# An antibody Fv against a DUF2188 domain

The surface covered by this antibody is a stretch of β-strands and their adjoining loops, where histidines and aliphatic side chains lie among charged residues and exposed backbone. It belongs to a DUF2188 domain-containing protein from Actinomycetes.

Target sequence: MMDRTVLHVVPRSGHWHVEKDEVGVATSDTKEKAVELAREAAGRSKPSQVVVHGEDGQIQDEFTYQDDPFPPRG

Starting Fv: VH: QVQLVQSGAEVKKPGASVKVSCKAFGYQFDEYDMHWVRQAPGQGLEWVGWINIFNGIANYAQKFQGRVTMTRDTSISTAYMELSRLRSDDTAVYYCARTYSSRLTLKIWGQGTMVTVSS VL: DIQMTQSPSSVSASVGDRVTIACRASESVKYYVNWYQQRPGKAPQLLIYAASSLHSGVPSRFSGSGSGTDFTLTINSLQPEDFATYYCQQSLKYSYTFGGGTKLEIK

The two are predicted to dock like this:
Amino acid sequence: MMDRTVLHVVPRSGHWHVEKDEVGVATSDTKEKAVELAREAAGRSKPSQVVVHGEDGQIQDEFTYQDDPFPPRG
Amino acid sequence: QVQLVQSGAEVKKPGASVKVSCKAFGYQFDEYDMHWVRQAPGQGLEWVGWINIFNGIANYAQKFQGRVTMTRDTSISTAYMELSRLRSDDTAVYYCARTYSSRLTLKIWGQGTMVTVSS
Amino acid sequence: DIQMTQSPSSVSASVGDRVTIACRASESVKYYVNWYQQRPGKAPQLLIYAASSLHSGVPSRFSGSGSGTDFTLTINSLQPEDFATYYCQQSLKYSYTFGGGTKLEIK
Repeated sequence: MMDRTVLHVVPRSGHWHVEKDEVGVATSDTKEKAVELAREAAGRSKPSQVVVHGEDGQIQDEFTYQDDPFPPRG
Repeated sequence: QVQLVQSGAEVKKPGASVKVSCKAFGYQFDEYDMHWVRQAPGQGLEWVGWINIFNGIANYAQKFQGRVTMTRDTSISTAYMELSRLRSDDTAVYYCARTYSSRLTLKIWGQGTMVTVSS
Repeated sequence: DIQMTQSPSSVSASVGDRVTIACRASESVKYYVNWYQQRPGKAPQLLIYAASSLHSGVPSRFSGSGSGTDFTLTINSLQPEDFATYYCQQSLKYSYTFGGGTKLEIK
């Protein structure tokens, strides 16, 4: 069984939270910064995904990160 | 210590309305969303709707649109679900359930409120 | 709405058995599937989220798999406390629909 790392960016009480496996791992005043933090963490934990939630409870964006088929980046 | 405590059982006639309450304890009430899920006797779970406690925005399952209203009173940490124009097939246990980490996962459930609709 | 079709509707099994429960979505829900256990007379409890992620405190004999439209919940080495009804739920789009449930009875 292959487990996938999933990070959620959720709006909460006027702030934006990054949550991994139901645990908060970062907080930001802006959606953009929270998304940046989540995408950086997801990129280090492939296979992974970032799920961005809207204020209306709908999923607004997803970013999928798969294993890199190439040698390390320079 | 986190818990949801719902109002007591209700018996209603067809055509009436019911308002079920869900009081939250042990957490910052407006930081998490609230869902409502029902279960008819001997049947499965059915999602009714969702409310964002912080801003009051709600979304309902299509079959309940126009008959259900979800609200909250943050001063007493209480969410409400009101269902109008009741029919006998609305007889069910109604649960409130809180999300926390993912907003997509129902971790904390109330004890349920039995609503019986009969003539 | 996305329909979640769950099978079987019921199963009888013995302690120690392996049980597999299936859930099929009417359209792709990617990995946005939760599984819940409901013991008689109790509110449901979360078992699995994101198709395969085990919720904290859930015994390792429970596992989930699948993506897209086809999902399974597996219980290895069934225990007496596993006598309950199990529900899948898609969590991609409201109305976040549930499967019809699978009642697991211990022989």

All structures and binding outcomes here are computed predictions, and none comes from an assay. Numbering is sequential along each chain. Antibody residues are marked heavy or light, and unmarked residues belong to the target. Each variant is built on and compared with the incumbent, the best design so far.

## The heavy loops and the histidine-bearing strands

The first variant combines heavy E31D, Y100N and R103Y with light S91V. Beforehand, heavy Glu31 rests on Arg12, while heavy Tyr100 lies against Glu22 and makes a backbone hydrogen bond to Arg12. Heavy Arg103 covers Val10 and Pro11 and bonds to the Gly54 backbone, and light Ser91 grazes Ile59.

For predicted binding, the combination is beneficial, and it becomes the incumbent. Heavy Tyr103 hydrogen-bonds to His8 and lies against both it and Glu22. Heavy Asp31 bonds to Ser13, heavy Asn100 keeps the Arg12 bond, and light Val91 makes no lasting contact. Neighbouring heavy residues gain hydrogen bonds to Glu19 and Glu22. This polar network may explain the gain, although no single replacement can be credited.

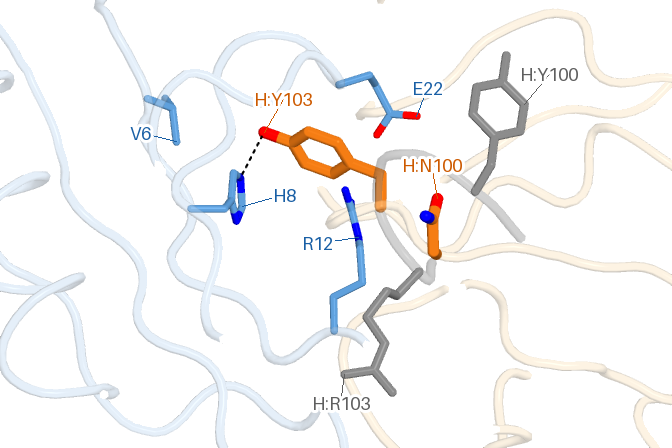
Heavy R103Y and Y100N near Val6, His8, Arg12 and Glu22, with the old binder laid onto the new pose, old side chains gray, new ones orange and target residues blue. Dashes in these pictures mark polar contacts in a single prediction; only those that persist from model to model count as bonds in the text.

Heavy L104R replaces a leucine that now has no stable contact. With it, the complex is expected to form more readily, and the arginine is carried forward. It hydrogen-bonds to His53 and the Gly57 backbone, and light Tyr96 regains its own bond to Gly57. A long side chain tipped with hydrogen-bond donors probably reaches acceptors that leucine cannot use.

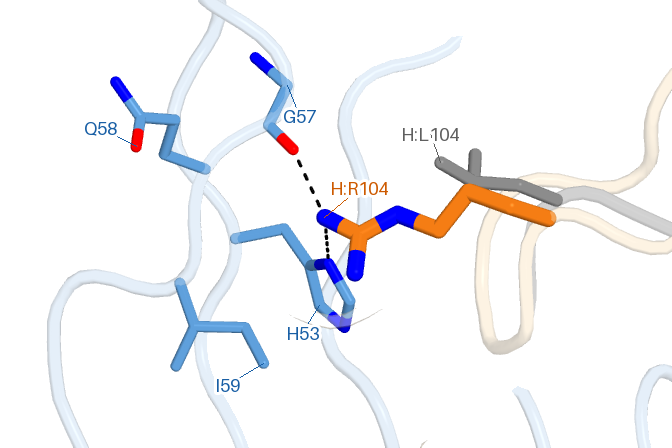
Heavy L104R with His53, Gly57, Gln58 and Ile59.

Heavy F54I exchanges a CDR-H2 ring that lies over Ser13 and Gly14. The result is a predicted loss of affinity, so the incumbent stands. Isoleucine retains only Ser13, though the missing Gly14 contact need not be the cause.

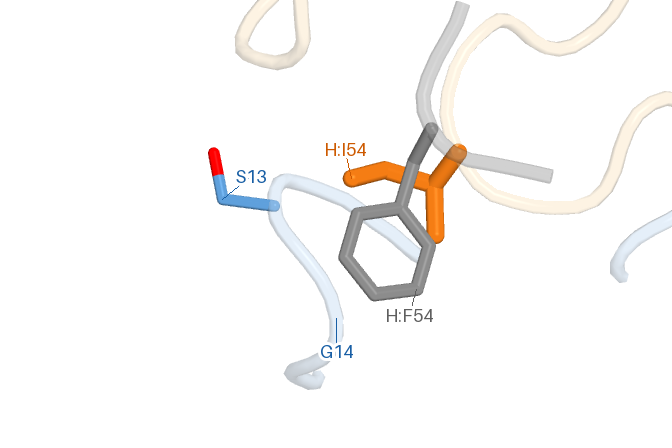
Heavy F54I beside Ser13 and Gly14.

Heavy Y103H alters the CDR-H3 tyrosine that bonds to His8 and leans on Glu22. Given this replacement, the antibody is predicted to bind far worse. Histidine only brushes those two residues, and heavy Thr105 loses its hold on Glu22. The smaller ring seems too short to do tyrosine's work, and new hydrogen bonds elsewhere do not compensate.

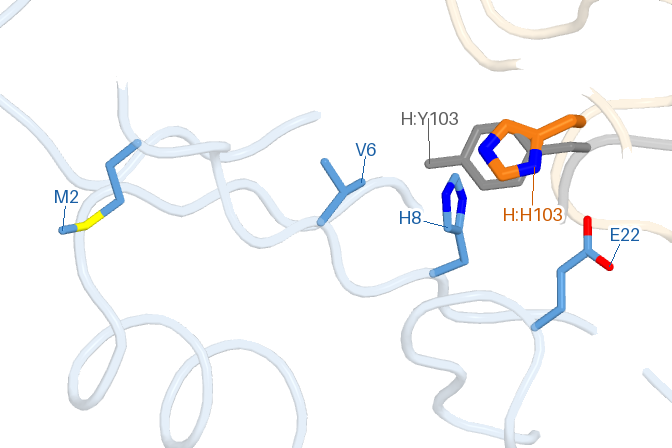
Heavy Y103H with Met2, Val6, His8 and Glu22.

Heavy S101I changes a serine that sits against Val10. Computed binding rises relative to the incumbent, and the variant takes its place. Isoleucine spans Val10 and His53, while heavy Ser102 gains a backbone hydrogen bond to His8 and heavy Arg104 settles against Ile59. The branched hydrocarbon plausibly fills space over the strands and seats the whole loop better.

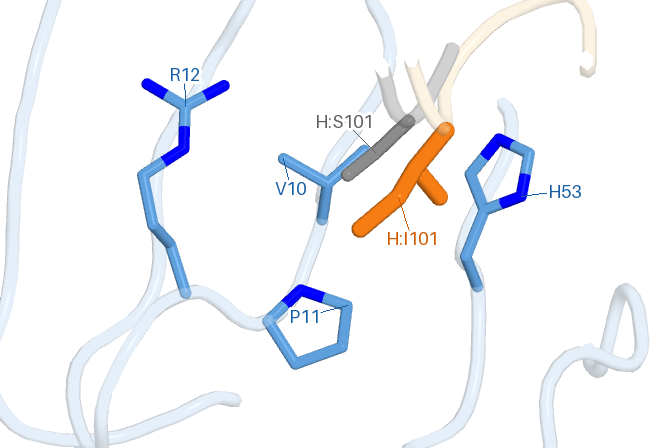
Heavy S101I with Val10, Pro11, Arg12 and His53.

## The rim of the site and the tip of CDR-H3

Light Y31R replaces a CDR-L1 tyrosine that hydrogen-bonds to Gln49 and rests against it and Phe70. As far as modelled binding goes, this is detrimental. Arginine contacts Met1 instead, apparently a poor exchange for a ring that serves both a polar and an aromatic neighbour.

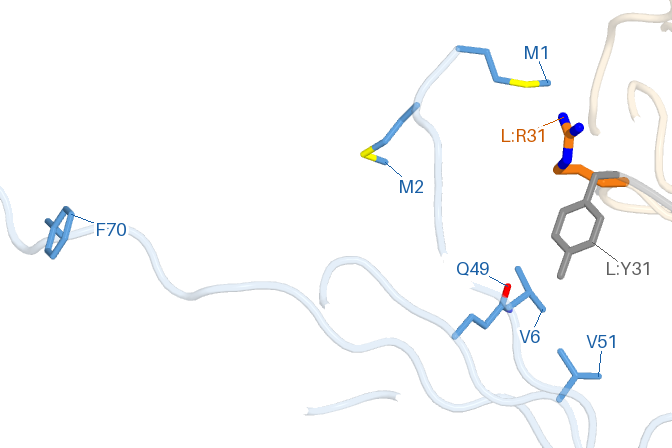
Light Y31R with Met1, Met2, Val6, Gln49, Val51 and Phe70.

Heavy D30Y, N55R, S102G and R104S come together. In the incumbent, heavy Asp30 makes a backbone bond to Ser13, heavy Asn55 skims Glu55, heavy Ser102 bonds to His8 and Glu19, and heavy Arg104 engages His53, Gly57 and Ile59.

The complex is predicted to form far less readily. Heavy Tyr30 keeps the backbone bond and heavy Arg55 gains a salt bridge to Glu55, but heavy Gly102 and heavy Ser104 are largely disengaged. The central losses probably outweigh the new ion pair, although the four effects cannot be separated.

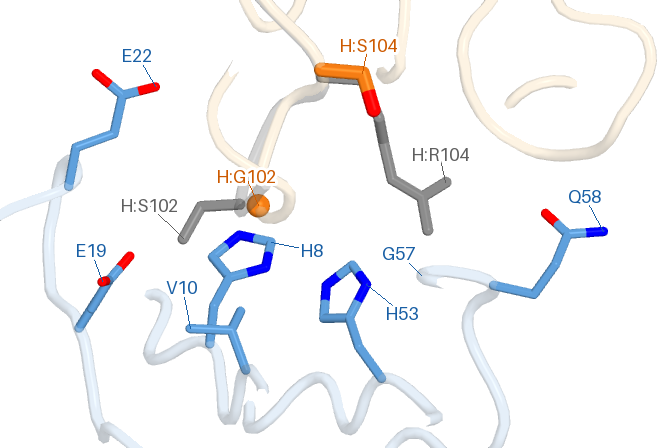
Heavy S102G and R104S with His8, Val10, Glu19, Glu22, His53, Gly57 and Gln58.

Heavy F54V returns to the ring over Ser13 and Gly14. Predicted affinity is about at parity, and the incumbent keeps phenylalanine. Valine touches only Ser13, as isoleucine does, so the contacts do not explain why the two fare differently.

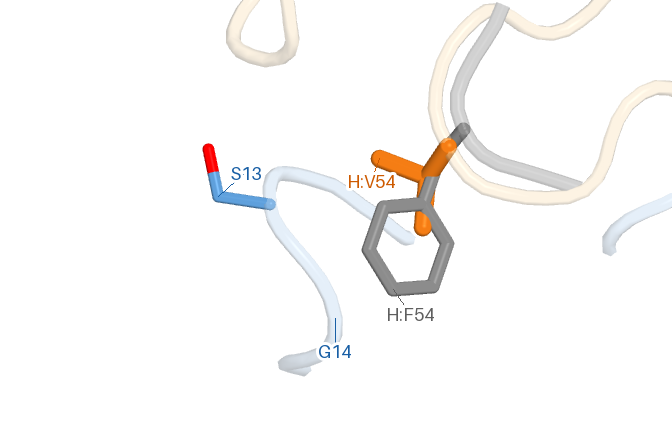
Heavy F54V beside Ser13 and Gly14.

Heavy D31K reverses the charge of a CDR-H1 residue that touches Arg12 and bonds to Ser13. The antibody is expected to bind much as before, and aspartate stays. Lysine lies along Arg12 with a backbone hydrogen bond to it, while heavy Asp30 picks up a bond to Ser13. This exchange may make the charge unimportant.

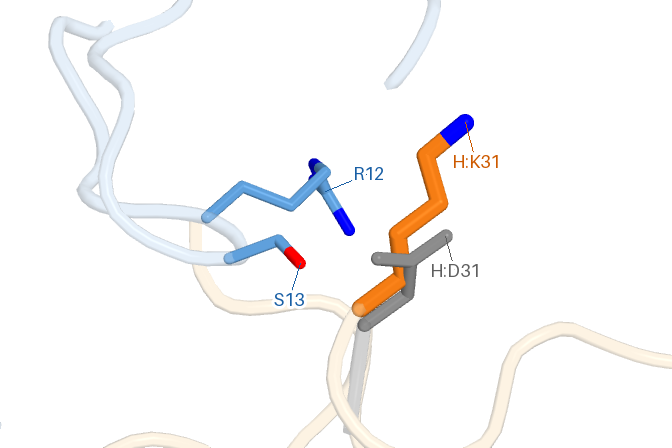
Heavy D31K with Arg12 and Ser13.

Light S52G removes a CDR-L2 serine that hydrogen-bonds to the Met1 backbone. Computed binding is essentially flat, leaving the incumbent in place. Glycine makes no persistent contact, which suggests that a bond to the target's possibly mobile terminus is worth little.

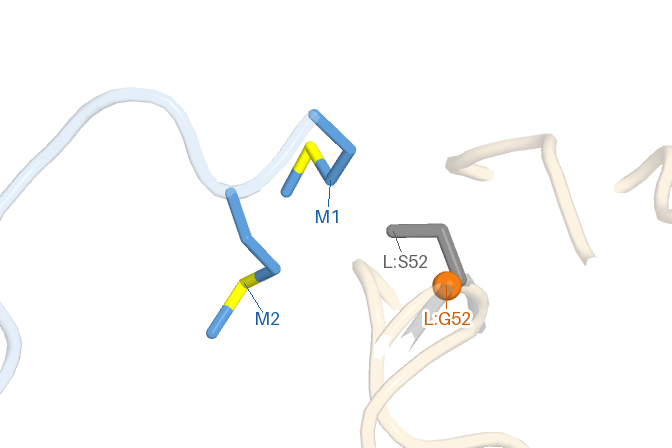
Light S52G near Met1 and Met2.

Another variant joins heavy I101P, Y103F and R104G with light Y94L. The three original heavy residues cover His8, Val10, Glu22, His53, Gly57 and Ile59, while light Tyr94 bonds to the Asp56 backbone and lies over Gly57 and Gln58.

For predicted binding, the set is severely detrimental. The complex cannot be modelled reliably, so its contacts are unknown. On chemical grounds, the loss of hydrogen-bonding groups may contribute, as may distortion of CDR-H3 by proline and glycine.

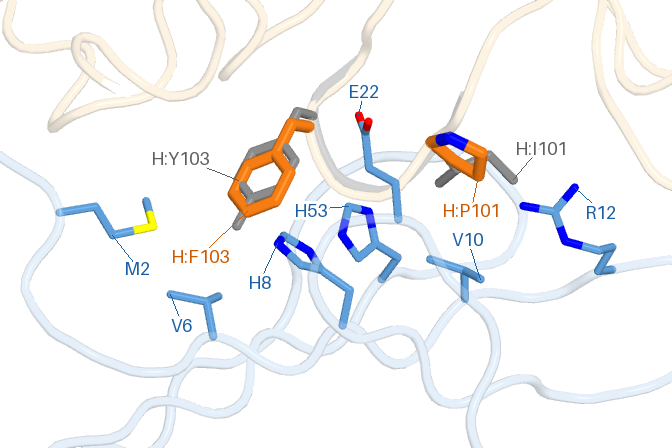
Heavy Y103F and I101P with Met2, Val6, His8, Val10, Arg12, Glu22 and His53.

## The glutamates and the amino terminus

Heavy K107Y replaces a lysine that forms a salt bridge with Glu22. The complex is expected to form less readily. Tyrosine finds no steady partner, and heavy Thr105 loses its bond to Glu22, although heavy Asn100 gains one. A neutral hydrogen bond seems an inadequate substitute for the charge pairing.

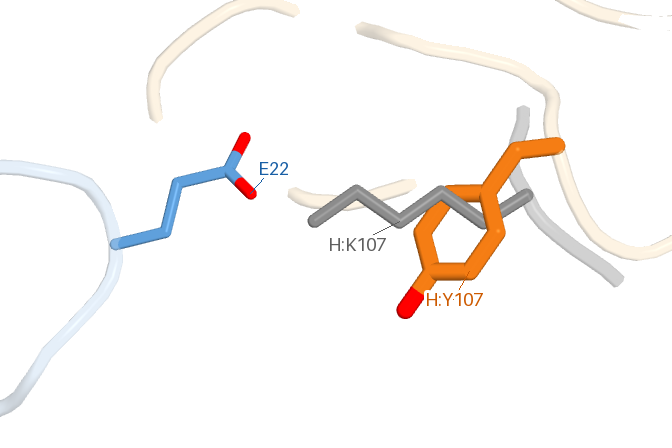
Heavy K107Y beside Glu22.

Light S52I puts a bulkier residue in place of the serine bonded to Met1. The prediction is approximate parity in affinity, and serine remains. Like glycine, isoleucine gives up the contact, supporting the view that it is dispensable.

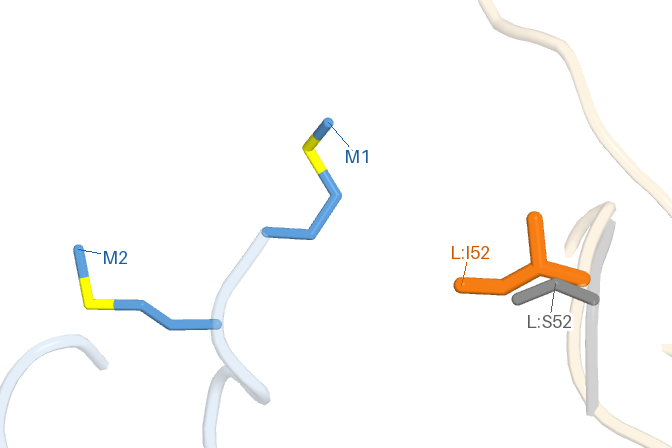
Light S52I near Met1 and Met2.

Light Y32I alters a tyrosine that rests on Ile59 and hydrogen-bonds to Glu62. Given this replacement, the antibody is predicted to bind far worse. Isoleucine scarcely reaches Ile59 and offers Glu62 nothing, so hydrophobicity without tyrosine's length and hydroxyl appears insufficient.

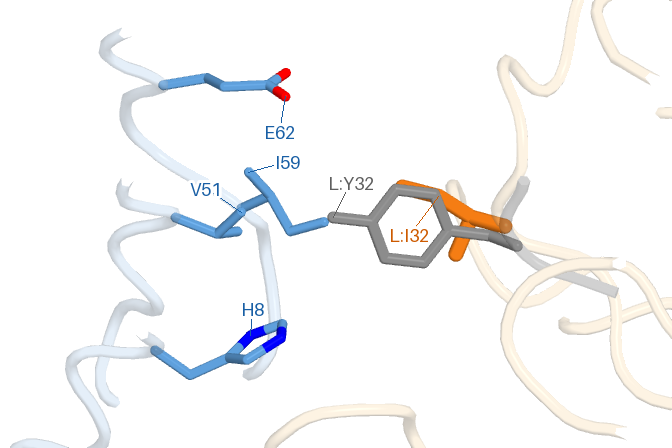
Light Y32I with His8, Val51, Ile59 and Glu62.

Heavy N100R changes an asparagine lying against Glu22. Computed binding falls relative to the incumbent. Arginine gains a salt bridge to Glu19 and a bond to the Glu22 backbone, but it presses against Arg12, with which heavy Asp31 loses contact. Repulsion between the two positive charges may outweigh the added bonds.

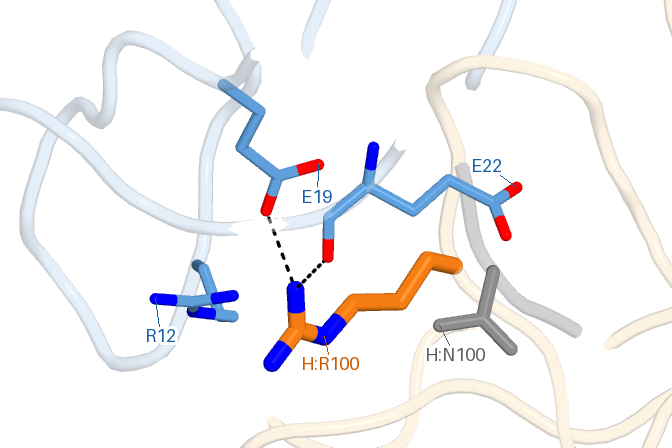
Heavy N100R with Arg12, Glu19 and Glu22.

## The loop around Gly57

Heavy F54Q is combined with light A50Y, Y94T and Y96H. Heavy Phe54 covers Ser13 and Gly14, light Ala50 has no regular partner, and light Tyr94 and light Tyr96 bond to the backbones of Asp56 and Gly57, respectively.

The effect on modelled binding is strongly detrimental. Heavy Gln54 keeps only Ser13, and light Tyr50 grazes Val6 and Gln49. Light Thr94 still touches Gly57 and Gln58, but light His96 is disengaged, and both backbone bonds are gone. Their loss is a plausible cause, though light Tyr31 also loses its Gln49 bond and no replacement is isolated.

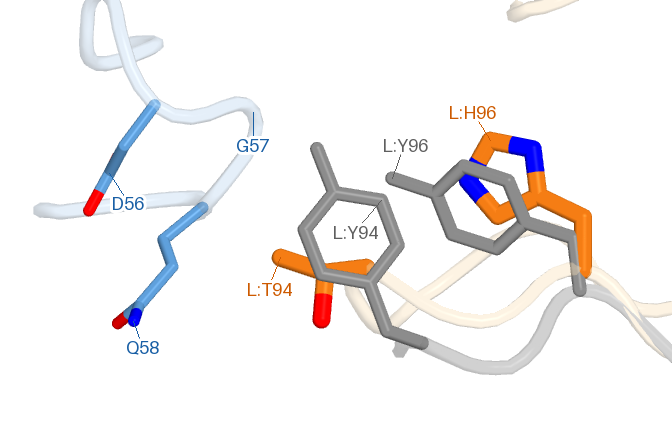
Light Y94T and Y96H with Asp56, Gly57 and Gln58.

Heavy N52K, F54S, R104S and K107A replace, in turn, an asparagine bonded to the Glu55 backbone, the ring over Ser13 and Gly14, the arginine at His53 and Gly57, and the lysine paired with Glu22.

The complex is predicted to form far less readily. Heavy Lys52 bonds to the Pro11 backbone instead, heavy Ser54 hardly meets Ser13, and the other two positions lose contact. Light Tyr96 also releases Gly57, as in the earlier variant containing heavy R104S. The losses probably accumulate.

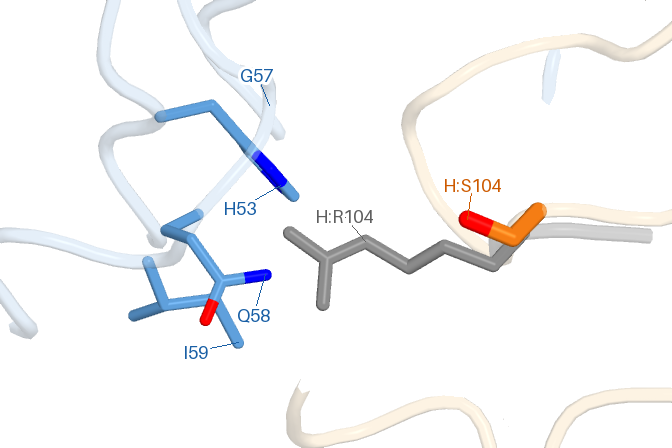
Heavy R104S with His53, Gly57, Gln58 and Ile59.

Heavy I101Y enlarges the residue seated on Val10 and His53. It gives a predicted loss of affinity, and isoleucine stays. Tyrosine keeps both contacts and adds Pro11 and Gly57, so the contacts alone do not account for the decline. The ring may be too bulky, or its hydroxyl costly to bury.

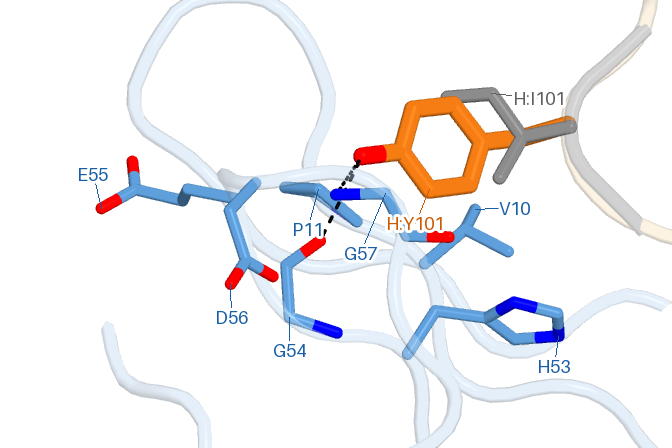
Heavy I101Y with Val10, Pro11 and the stretch from His53 to Gly57.

## The interface as a whole

The best design carries heavy E31D, Y100N, S101I, R103Y and L104R with light S91V. It is predicted to bind far better than the starting Fv, with moderate confidence in the modelled interface.

Final Fv: VH: QVQLVQSGAEVKKPGASVKVSCKAFGYQFDDYDMHWVRQAPGQGLEWVGWINIFNGIANYAQKFQGRVTMTRDTSISTAYMELSRLRSDDTAVYYCARTNISYRTLKIWGQGTMVTVSS VL: DIQMTQSPSSVSASVGDRVTIACRASESVKYYVNWYQQRPGKAPQLLIYAASSLHSGVPSRFSGSGSGTDFTLTINSLQPEDFATYYCQQVLKYSYTFGGGTKLEIK

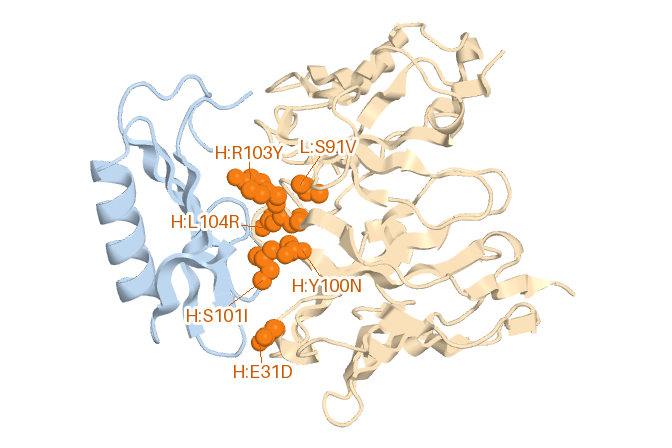
The final complex, with the target pale blue, the binder pale orange and side chains that differ from the start as orange spheres.

The predictions favor a CDR-H3 closely fitted to the strands: a branched aliphatic side chain at heavy 101 over Val10 and His53, tyrosine at heavy 103 against His8, and arginine at heavy 104 reaching His53 and the Gly57 backbone. Around these, they favor a positive charge at heavy 107 for Glu22 and tyrosines at light 31 and 32 for Gln49 and Glu62. Heavy Ser102, light Tyr94 and light Tyr96 also seem worth keeping, although that evidence comes only from combined replacements.

Heavy 31 and light 52 tolerate the alternatives tried, while heavy 54 accepts valine but fares worse with isoleucine. The predictions disfavor giving up the hydrogen-bonding tyrosines, placing a large ring at heavy 101, and bringing a positive charge close to Arg12 from heavy 100.